# Reviewing a minibinder against a Mycobacteroides abscessus WXG100 protein

The starting design is an acidic, 84-residue minibinder with three helices, and it has no reliably modelled position on its target. That target is a WXG100 family type VII secretion target from Mycobacteroides abscessus, possibly a single domain of it. All structures and effects on binding described here are computed, not measured.

Target sequence: MKISQVRGWHLSDLTDTATGLRNGAAQLDEHALTVINGMDGVSTNWEGEARDAYAVKVKDHGEEFFQRKQRWNNAAAVLDKGAQQMGLLRDELLKRVDDPAVQQMFNITDDGGVTLKPEYQATRGIVNTCGSACFRRPPFQLIRSVPSPPTG

Starting design: DDLDELIEELEELLKKVKKSGKDEDDEILIIAIEIKLIYLKFQRHAAAIKNPADELIKLADDDPDDDDIELDKALEKFIKQFRQ

Predicted starting complex, target first:
């Protein structure tokens, strides 16, 4: 995932979608109650095995609406939590990357590489490499070239 | 996993550099490590969210109807932002 992609995120689209899913889930809940309450009115005027079988089907449809409501609410929660948490991390990352003092000293590549600008590189002894694009193996290039203690 | 190990290693390196040195070179290294840590923590969090969303899409595909199709579209839109 690249820094330019992070800048372009439309996190409000995720939260708007989550709101729509929650509104749809509330409508499903209302529809389920309407189906169940309609059966209660029919059951007072109709008896027998055919009524009992129909009542089971009405109840099963009501429970199916309840399960769909839960899936929609769960998806909405995933969208909202993701948007909130990624927004906080995006703001923290961009605050640091866009800091003029940081930009003055470092070249920061779109793949998350951090390298010292050439005017510092020759006199500092810091290993100045862009880390690989892969998040699995980036950090070795950030280690100083001068060991902290001299050892025998 | 590998990402958690890398974050832990960088946090330990950051502690060591902060403890052992206060010169300008150490401050520059500290800033570089801090930026990399934020980027890695960001990637770790994105991975942690993707798996629950993928599971919901997979369940919707196994037993699709009109309501689950709309759920699947919403989750694919969310995941697409993390793939690029």
């Amino acid at each position: 995932m690249k820094i330019s992609q992070v800048r372009g995120w439309h996190l409000s689209d995720l939260t708007d979608t989550a709101t729509g899913l929650r509104n749809g889930a509330a409508q499903l809940d209302e529809h389920a109650l309407t189906v169940i309450n309609g059966m209660d009115g029919v059951s007072t005027n109709w008896e027998g095995e055919a009524r009992d079988a129909y009542a089971v089907k009405v109840k099963d449809h009501g429970e199916e609406f309840f399960q769909r409501k839960q899936r929609w609410n769960n998806a909405a929660a995933v969208l909202d939590k993701g948007a909130q948490q990624m927004g906080l991390l995006r703001d923290e990352l961009l605050k640091r990357v866009d800091d003029p003092a940081v930009q003055q000293m470092f070249n920061i590549t779109d793949d998350g590489g951090v390298t010292l600008k050439p005017e510092y590189q020759a006199t500092r002894g810091i290993v100045n490499t862009c880390g690989s694009a892969c998040f699995r193996r980036p950090p070795f290039q950030l280690i100083r070239s001068v060991p902290s203690p001299p050892t025998g | 996993d590998d990402l958690d190990e890398l974050i832990e290693e960088l946090e330990e390196l950051l502690k060591k550099v902060k403890k052992s040195g206060k010169d300008e070179d150490d401050e520059i290294l500290i800033i570089a490590i801090e930026i990399k840590l934020i980027y890695l923590k960001f990637q770790r969090h994105a991975a942690a969210i993707k798996n629950p969303a993928d599971e919901l899409i997979k369940l919707a595909d196994d037993d699709p109807d009109d309501d689950d199709i709309e759920l699947d579209k919403a989750l694919e839109k969310f995941i697409k932002q993390f793939r690029q």

Each design is compared with the template, the best design up to that point. Residues belong to the binder unless marked as the target's.

## 1. D25R/L75M

D25 lies in helix 2 and L75 in helix 3, and without a settled pose neither has contacts to assign. The double mutant is expected to be a much stronger binder and becomes the template. R25 only grazes target V127, T129 and P150, while M75 brushes target W72 and A75. Such light contacts do not explain the gain.

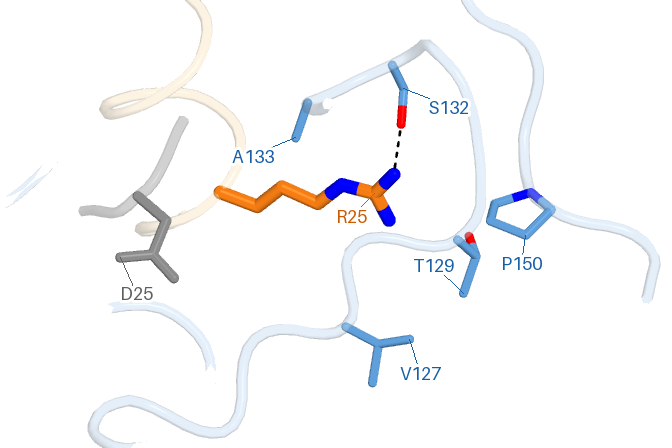
D25R near target V127, T129 and P150, with the old binder overlaid on the new pose, the old side chain gray, the new one orange and target residues blue. Each close-up shows one of several predicted models, with close polar atoms joined by dashes; the description keeps to bonds found in a majority of the models.

## 2. E34N

E34, in helix 2, lies against target R96 and forms a salt bridge with it. Predicted affinity rises with the mutation, which is carried forward. N34 has no lasting contact, but the binder shifts: I28 meets target M105, K50 target M1 and I79 target R71, while F42 leaves target W9. Giving up the salt bridge may allow a better overall fit.

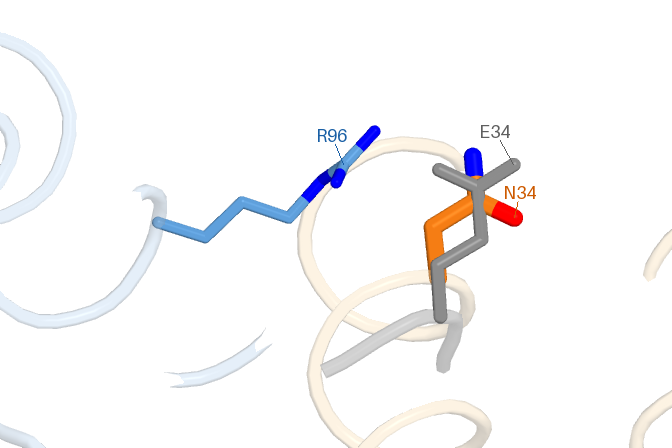
E34N beside target R96.

## 3. E24D/F78Y

E24 in helix 2 rests on target R124 and pairs with its charge, and F78 in helix 3 sits on target V78 and L79. The pair is predicted to be deleterious, so the template stands. D24 keeps the salt bridge without the packing, Y78 loses steady contact, and I31 slips off target M105. Either the shorter acid or a hydroxyl at a nonpolar contact could be responsible.

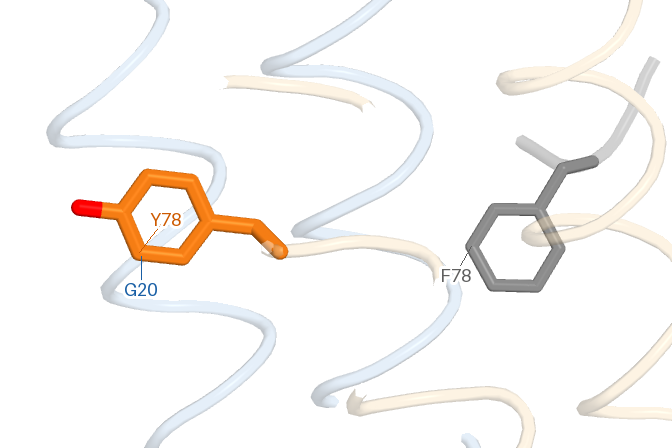
F78Y near target G20, with the old binder overlaid on the new pose.

## 4. I35D/Y39F

Both positions are in helix 2. I35 contacts target R96, V102 and I108. Y39 lies against target I3, L93, D111 and G112 and hydrogen-bonds to the backbone of target D111. Predicted affinity falls sharply, and neither mutation is kept. The binder no longer has a dependable pose. Placing a charge in a largely hydrophobic patch is probably costly, though the missing tyrosine hydroxyl may contribute.

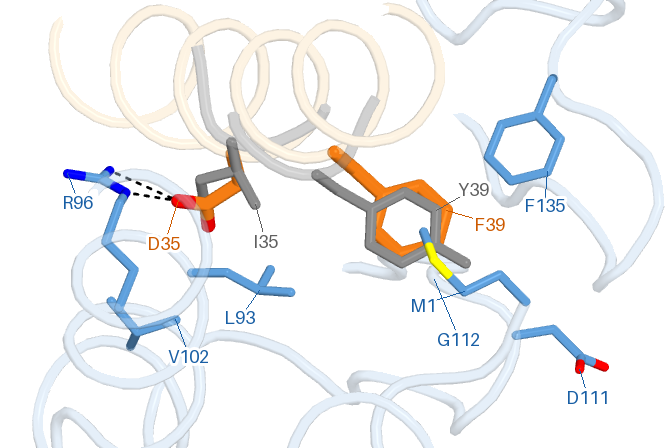
I35D/Y39F among target L93, R96, V102, D111 and G112.

## 5. F42L/L56E

F42 in helix 2 sits among target M1, V6, M86, L89 and R90, while L56, in the following loop, has no stable partner. The combination is predicted to be beneficial and becomes the template. L42 keeps those neighbours and adds target W9, whereas E56 makes no steady contact. As the pose adjusts, I38 reaches target L89, Y39 target M1 and A46 target W9, although Q43 loses a hydrogen bond to target M1. Leucine may let the helix seat better, but its effect cannot be separated from that of E56.

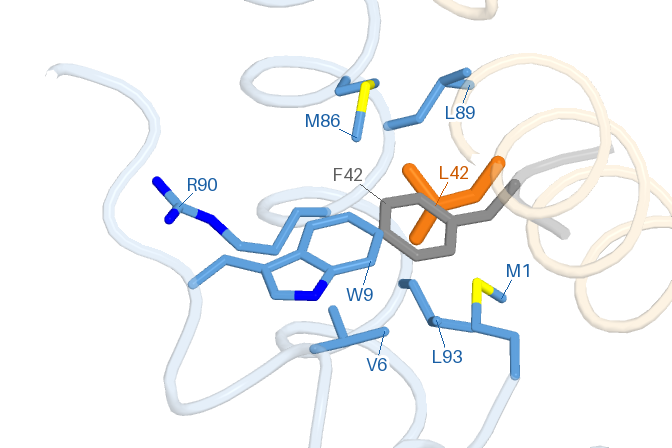
F42L among target M1, V6, W9, M86, L89 and R90.

## 6. L42M/P52W

L42 occupies the pocket just described, and loop residue P52 rests on target A75, V78 and L79. This design is expected to be a weaker binder and is set aside. M42 gains target L93 but loses target M1 and M86, and W52 loses target L79. New salt bridges from D65 to target R68 and from D68 to target R71 evidently do not compensate. The compact original side chains may fit these surfaces better.

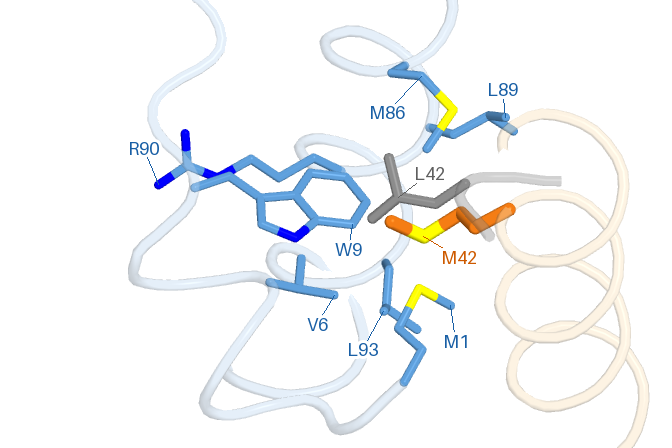
L42M among target V6, W9, M86, L89, R90 and L93.

## 7. I28N

I28, early in helix 2, leans on target F106. The mutation is predicted to be harmful and is dropped. N28 lies against target M105 and L116 instead, while farther along I49 leaves target M86 and P52 leaves target V78. A polar amide is probably a poor match for this hydrophobic patch.

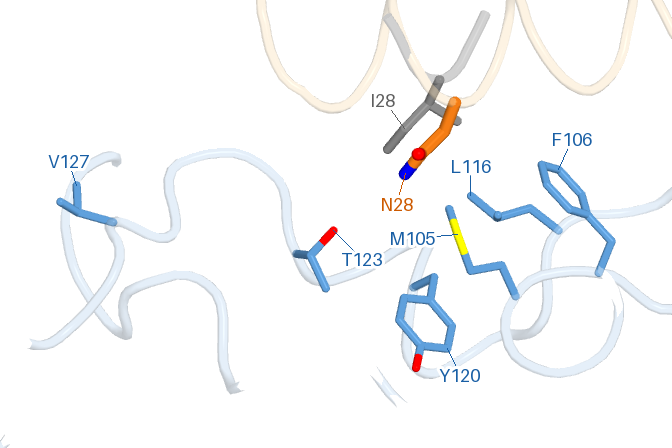
I28N near target M105, F106 and L116.

## 8. L6R/Q81L

L6 in helix 1 just grazes target P138, and Q81 in helix 3 has no regular partner in this template. Predicted affinity falls, leaving the template unchanged. R6 brushes target P139 and L81 finds no steady contact. In the shifted pose, I49 gains target G82 and P52 loses target V78. The contacts at the mutated sites offer no clear explanation.

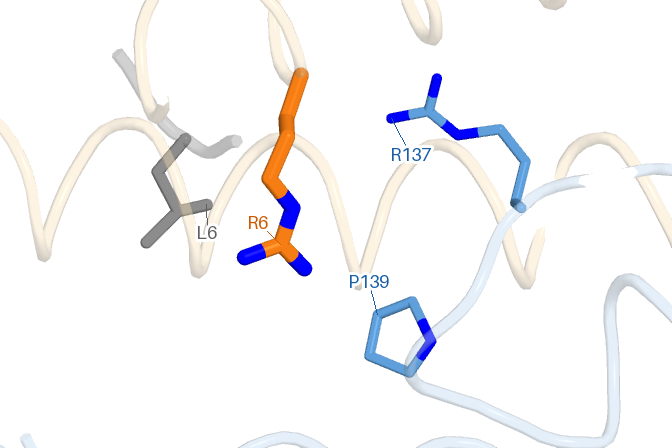
L6R near target R137 and P139, with the old binder overlaid on the new pose.

## 9. D2E

D2, at the start of helix 1, makes no sustained contact with the target. The change is predicted to be neutral and is not adopted. E2 is equally unengaged, as might be expected when one acid replaces another outside the interface.

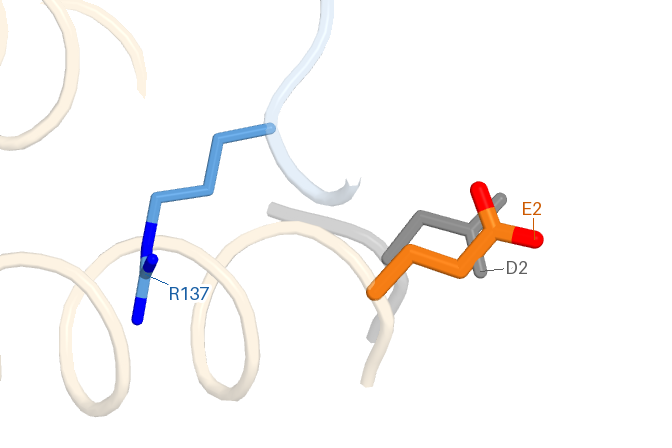
D2E with target R137 nearby.

## 10. I49G/A60D

I49, late in helix 2, nestles against target L14, L79 and M86, while A60 in the loop has no steady partner. The pair is predicted to be strongly deleterious and is discarded. G49 loses that packing, D60 only skims target R71, and I57 moves onto target A75. Glycine both removes a hydrophobic side chain and tends to loosen a helix, making it the likelier cause, though it is not tested alone.

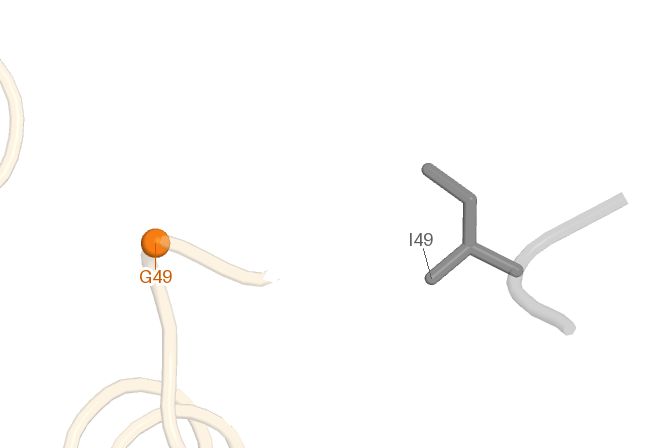
I49G, with the old binder overlaid on the new pose and no target residue close enough to show.

## 11. A74I

A74 in helix 3 has no persistent target contact. The mutation is predicted to be helpful and joins the template. I74 does not engage the target either, yet the pose changes: I35 meets target V102, the E55 backbone hydrogen-bonds to target N74, and D62 lies against target L89, while I38 leaves target R96. The effect seems indirect, perhaps arising from packing within the binder.

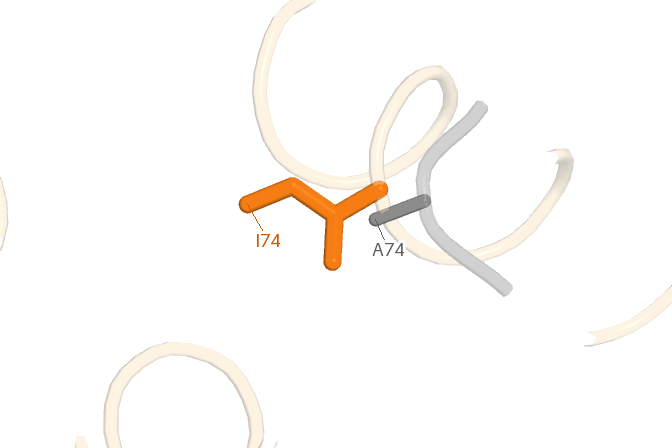
A74I, with no target residue close enough to show.

## 12. Q81L

In the current template, Q81 hydrogen-bonds to target R124. With leucine here, the design is expected to be a much weaker binder, and glutamine stays. L81 has no lasting contact, I35 leaves target V102, and P52 leaves target A75 and L79. Leucine cannot make the hydrogen bond, which may explain why the loss exceeds that in design 8. That earlier template lacked the bond, so it may not be the whole explanation.

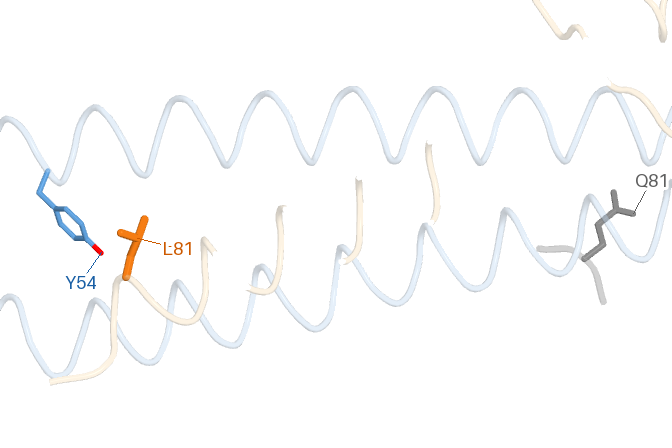
Q81L near target Y54, with the old binder overlaid on the new pose.

## 13. Y39V/F78L

Y39 now hydrogen-bonds to the backbones of target M1 and D111 and also lies against target I3, L93 and G112. F78 rests on target M105. Predicted affinity falls steeply, so the template is retained. V39 keeps only target L93 and G112, L78 moves to target D13, L14, T17 and L79, and I35 loses target V102 and I108. Valine lacks tyrosine's reach and hydroxyl, but losing either ring could upset the pose.

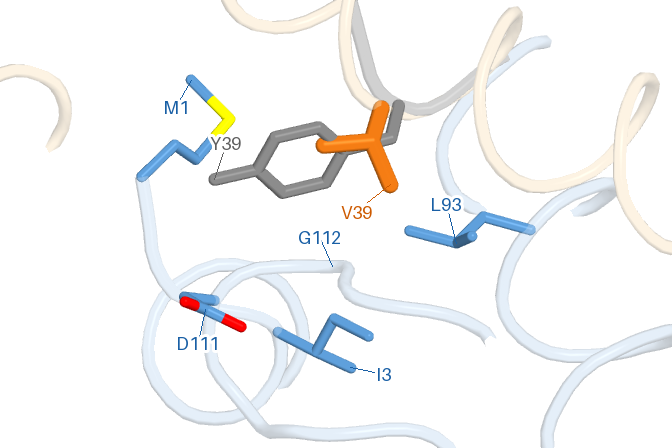
Y39V among target M1, I3, L93, D111 and G112.

## 14. L42F/E56I

L42 sits among target M1, V6, W9, M86, L89 and R90, and E56 lightly touches target V78. Together the mutations are predicted to be very harmful and are not carried forward. F42 has the same neighbours and I56 reaches target A75, but I35 loses target V102, Y39 its packing on target M1, and A46 target W9. This partly reverses design 5. The bulkier ring may displace helix 2, although a hydrophobic residue at 56 again accompanies it.

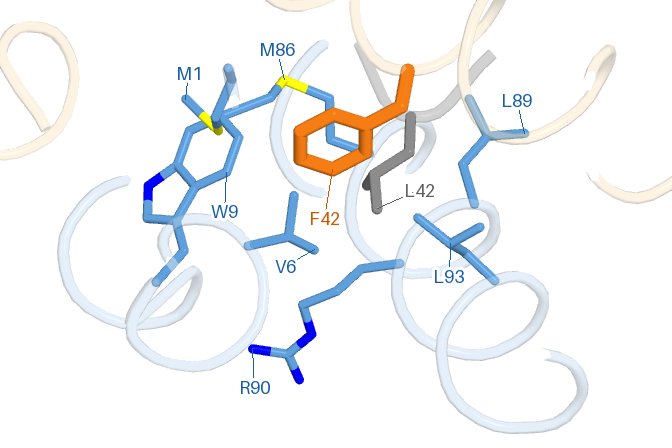
L42F among target M1, V6, W9, M86, L89 and R90.

## 15. L13K/A46M

L13 in helix 1 has no steady partner, and A46 in helix 2 touches target W9. The pair is predicted to be harmless but brings no clear gain, so the template stays. K13 grazes target A133, while M46 keeps target W9 and adds target M1. Position 46 appears to have room for a longer side chain.

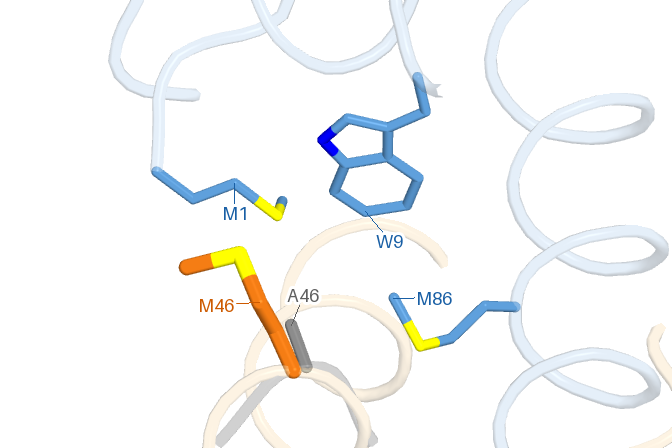
A46M beside target M1, W9 and M86.

## 16. Y39F/D72M

Y39 bonds to the backbones of target M1 and D111, and D72 in helix 3 forms salt bridges with target K95 and R96. The design is expected to be a weaker binder and is not kept. F39 preserves the ring's packing without the hydrogen bonds, M72 has no stable contact, and I35 leaves target V102 and I108. Either loss of polar interactions could account for the decline.

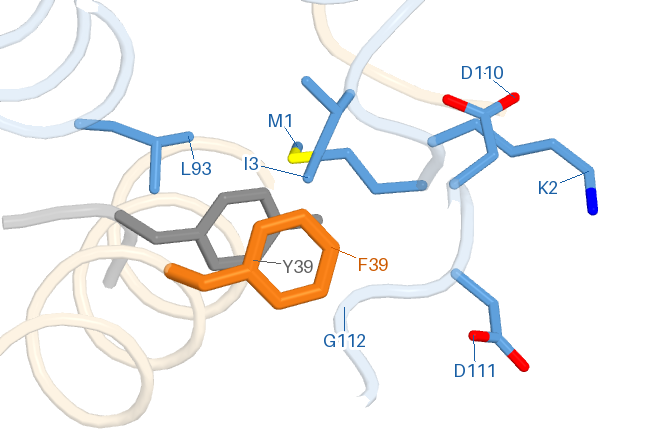
Y39F among target M1, I3, L93, D111 and G112.

## The best design and what the target favors

Design 11 is the best overall, carrying D25R/E34N/F42L/L56E/A74I/L75M. It has a confidently modelled interface and is expected to bind far more strongly than the starting design.

Final sequence: DDLDELIEELEELLKKVKKSGKDERDEILIIAINIKLIYLKLQRHAAAIKNPADEEIKLADDDPDDDDIELDKIMEKFIKQFRQ

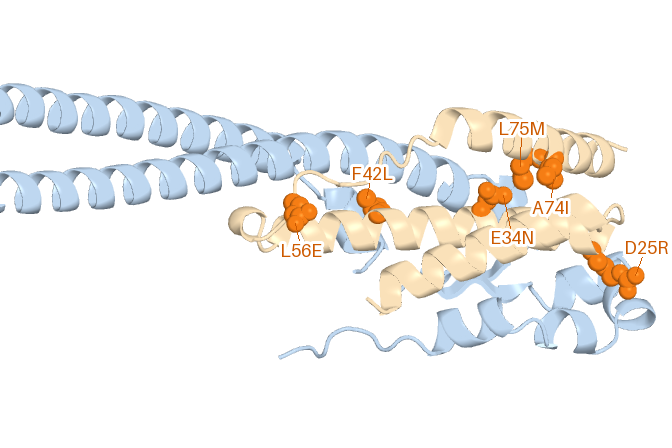
The final complex, with the target pale blue, the binder pale orange and side chains that differ from the start as orange spheres.

The predictions favor a hydrophobic stripe along helix 2. It runs from I28 on target M105, F106 and Y120, through I35 on target V102 and I108 and L42 in the pocket around target V6, W9 and M86, to I49 on target L14 and L79. Tyrosine at 39 adds both ring packing and hydrogen bonds to the target backbone. P52 extends the nonpolar contact into the loop, and M75 and F78 in helix 3 cover target V102 and M105.

Polar partners are favored beside this stripe: E24 and Q81 for target R124, and D72 for target K95 and R96. A salt bridge is not always worth keeping, since asparagine outperforms glutamate at 34. Isoleucine is preferred to alanine at 74 despite making no steady target contact.

The clearest mutations to avoid are I28N and Q81L, each predicted to be harmful alone. With less certainty, because they are tested only in pairs, the predictions also disfavor a charge at 35, glycine at 49, phenylalanine or methionine at 42, and replacing Y39 or F78.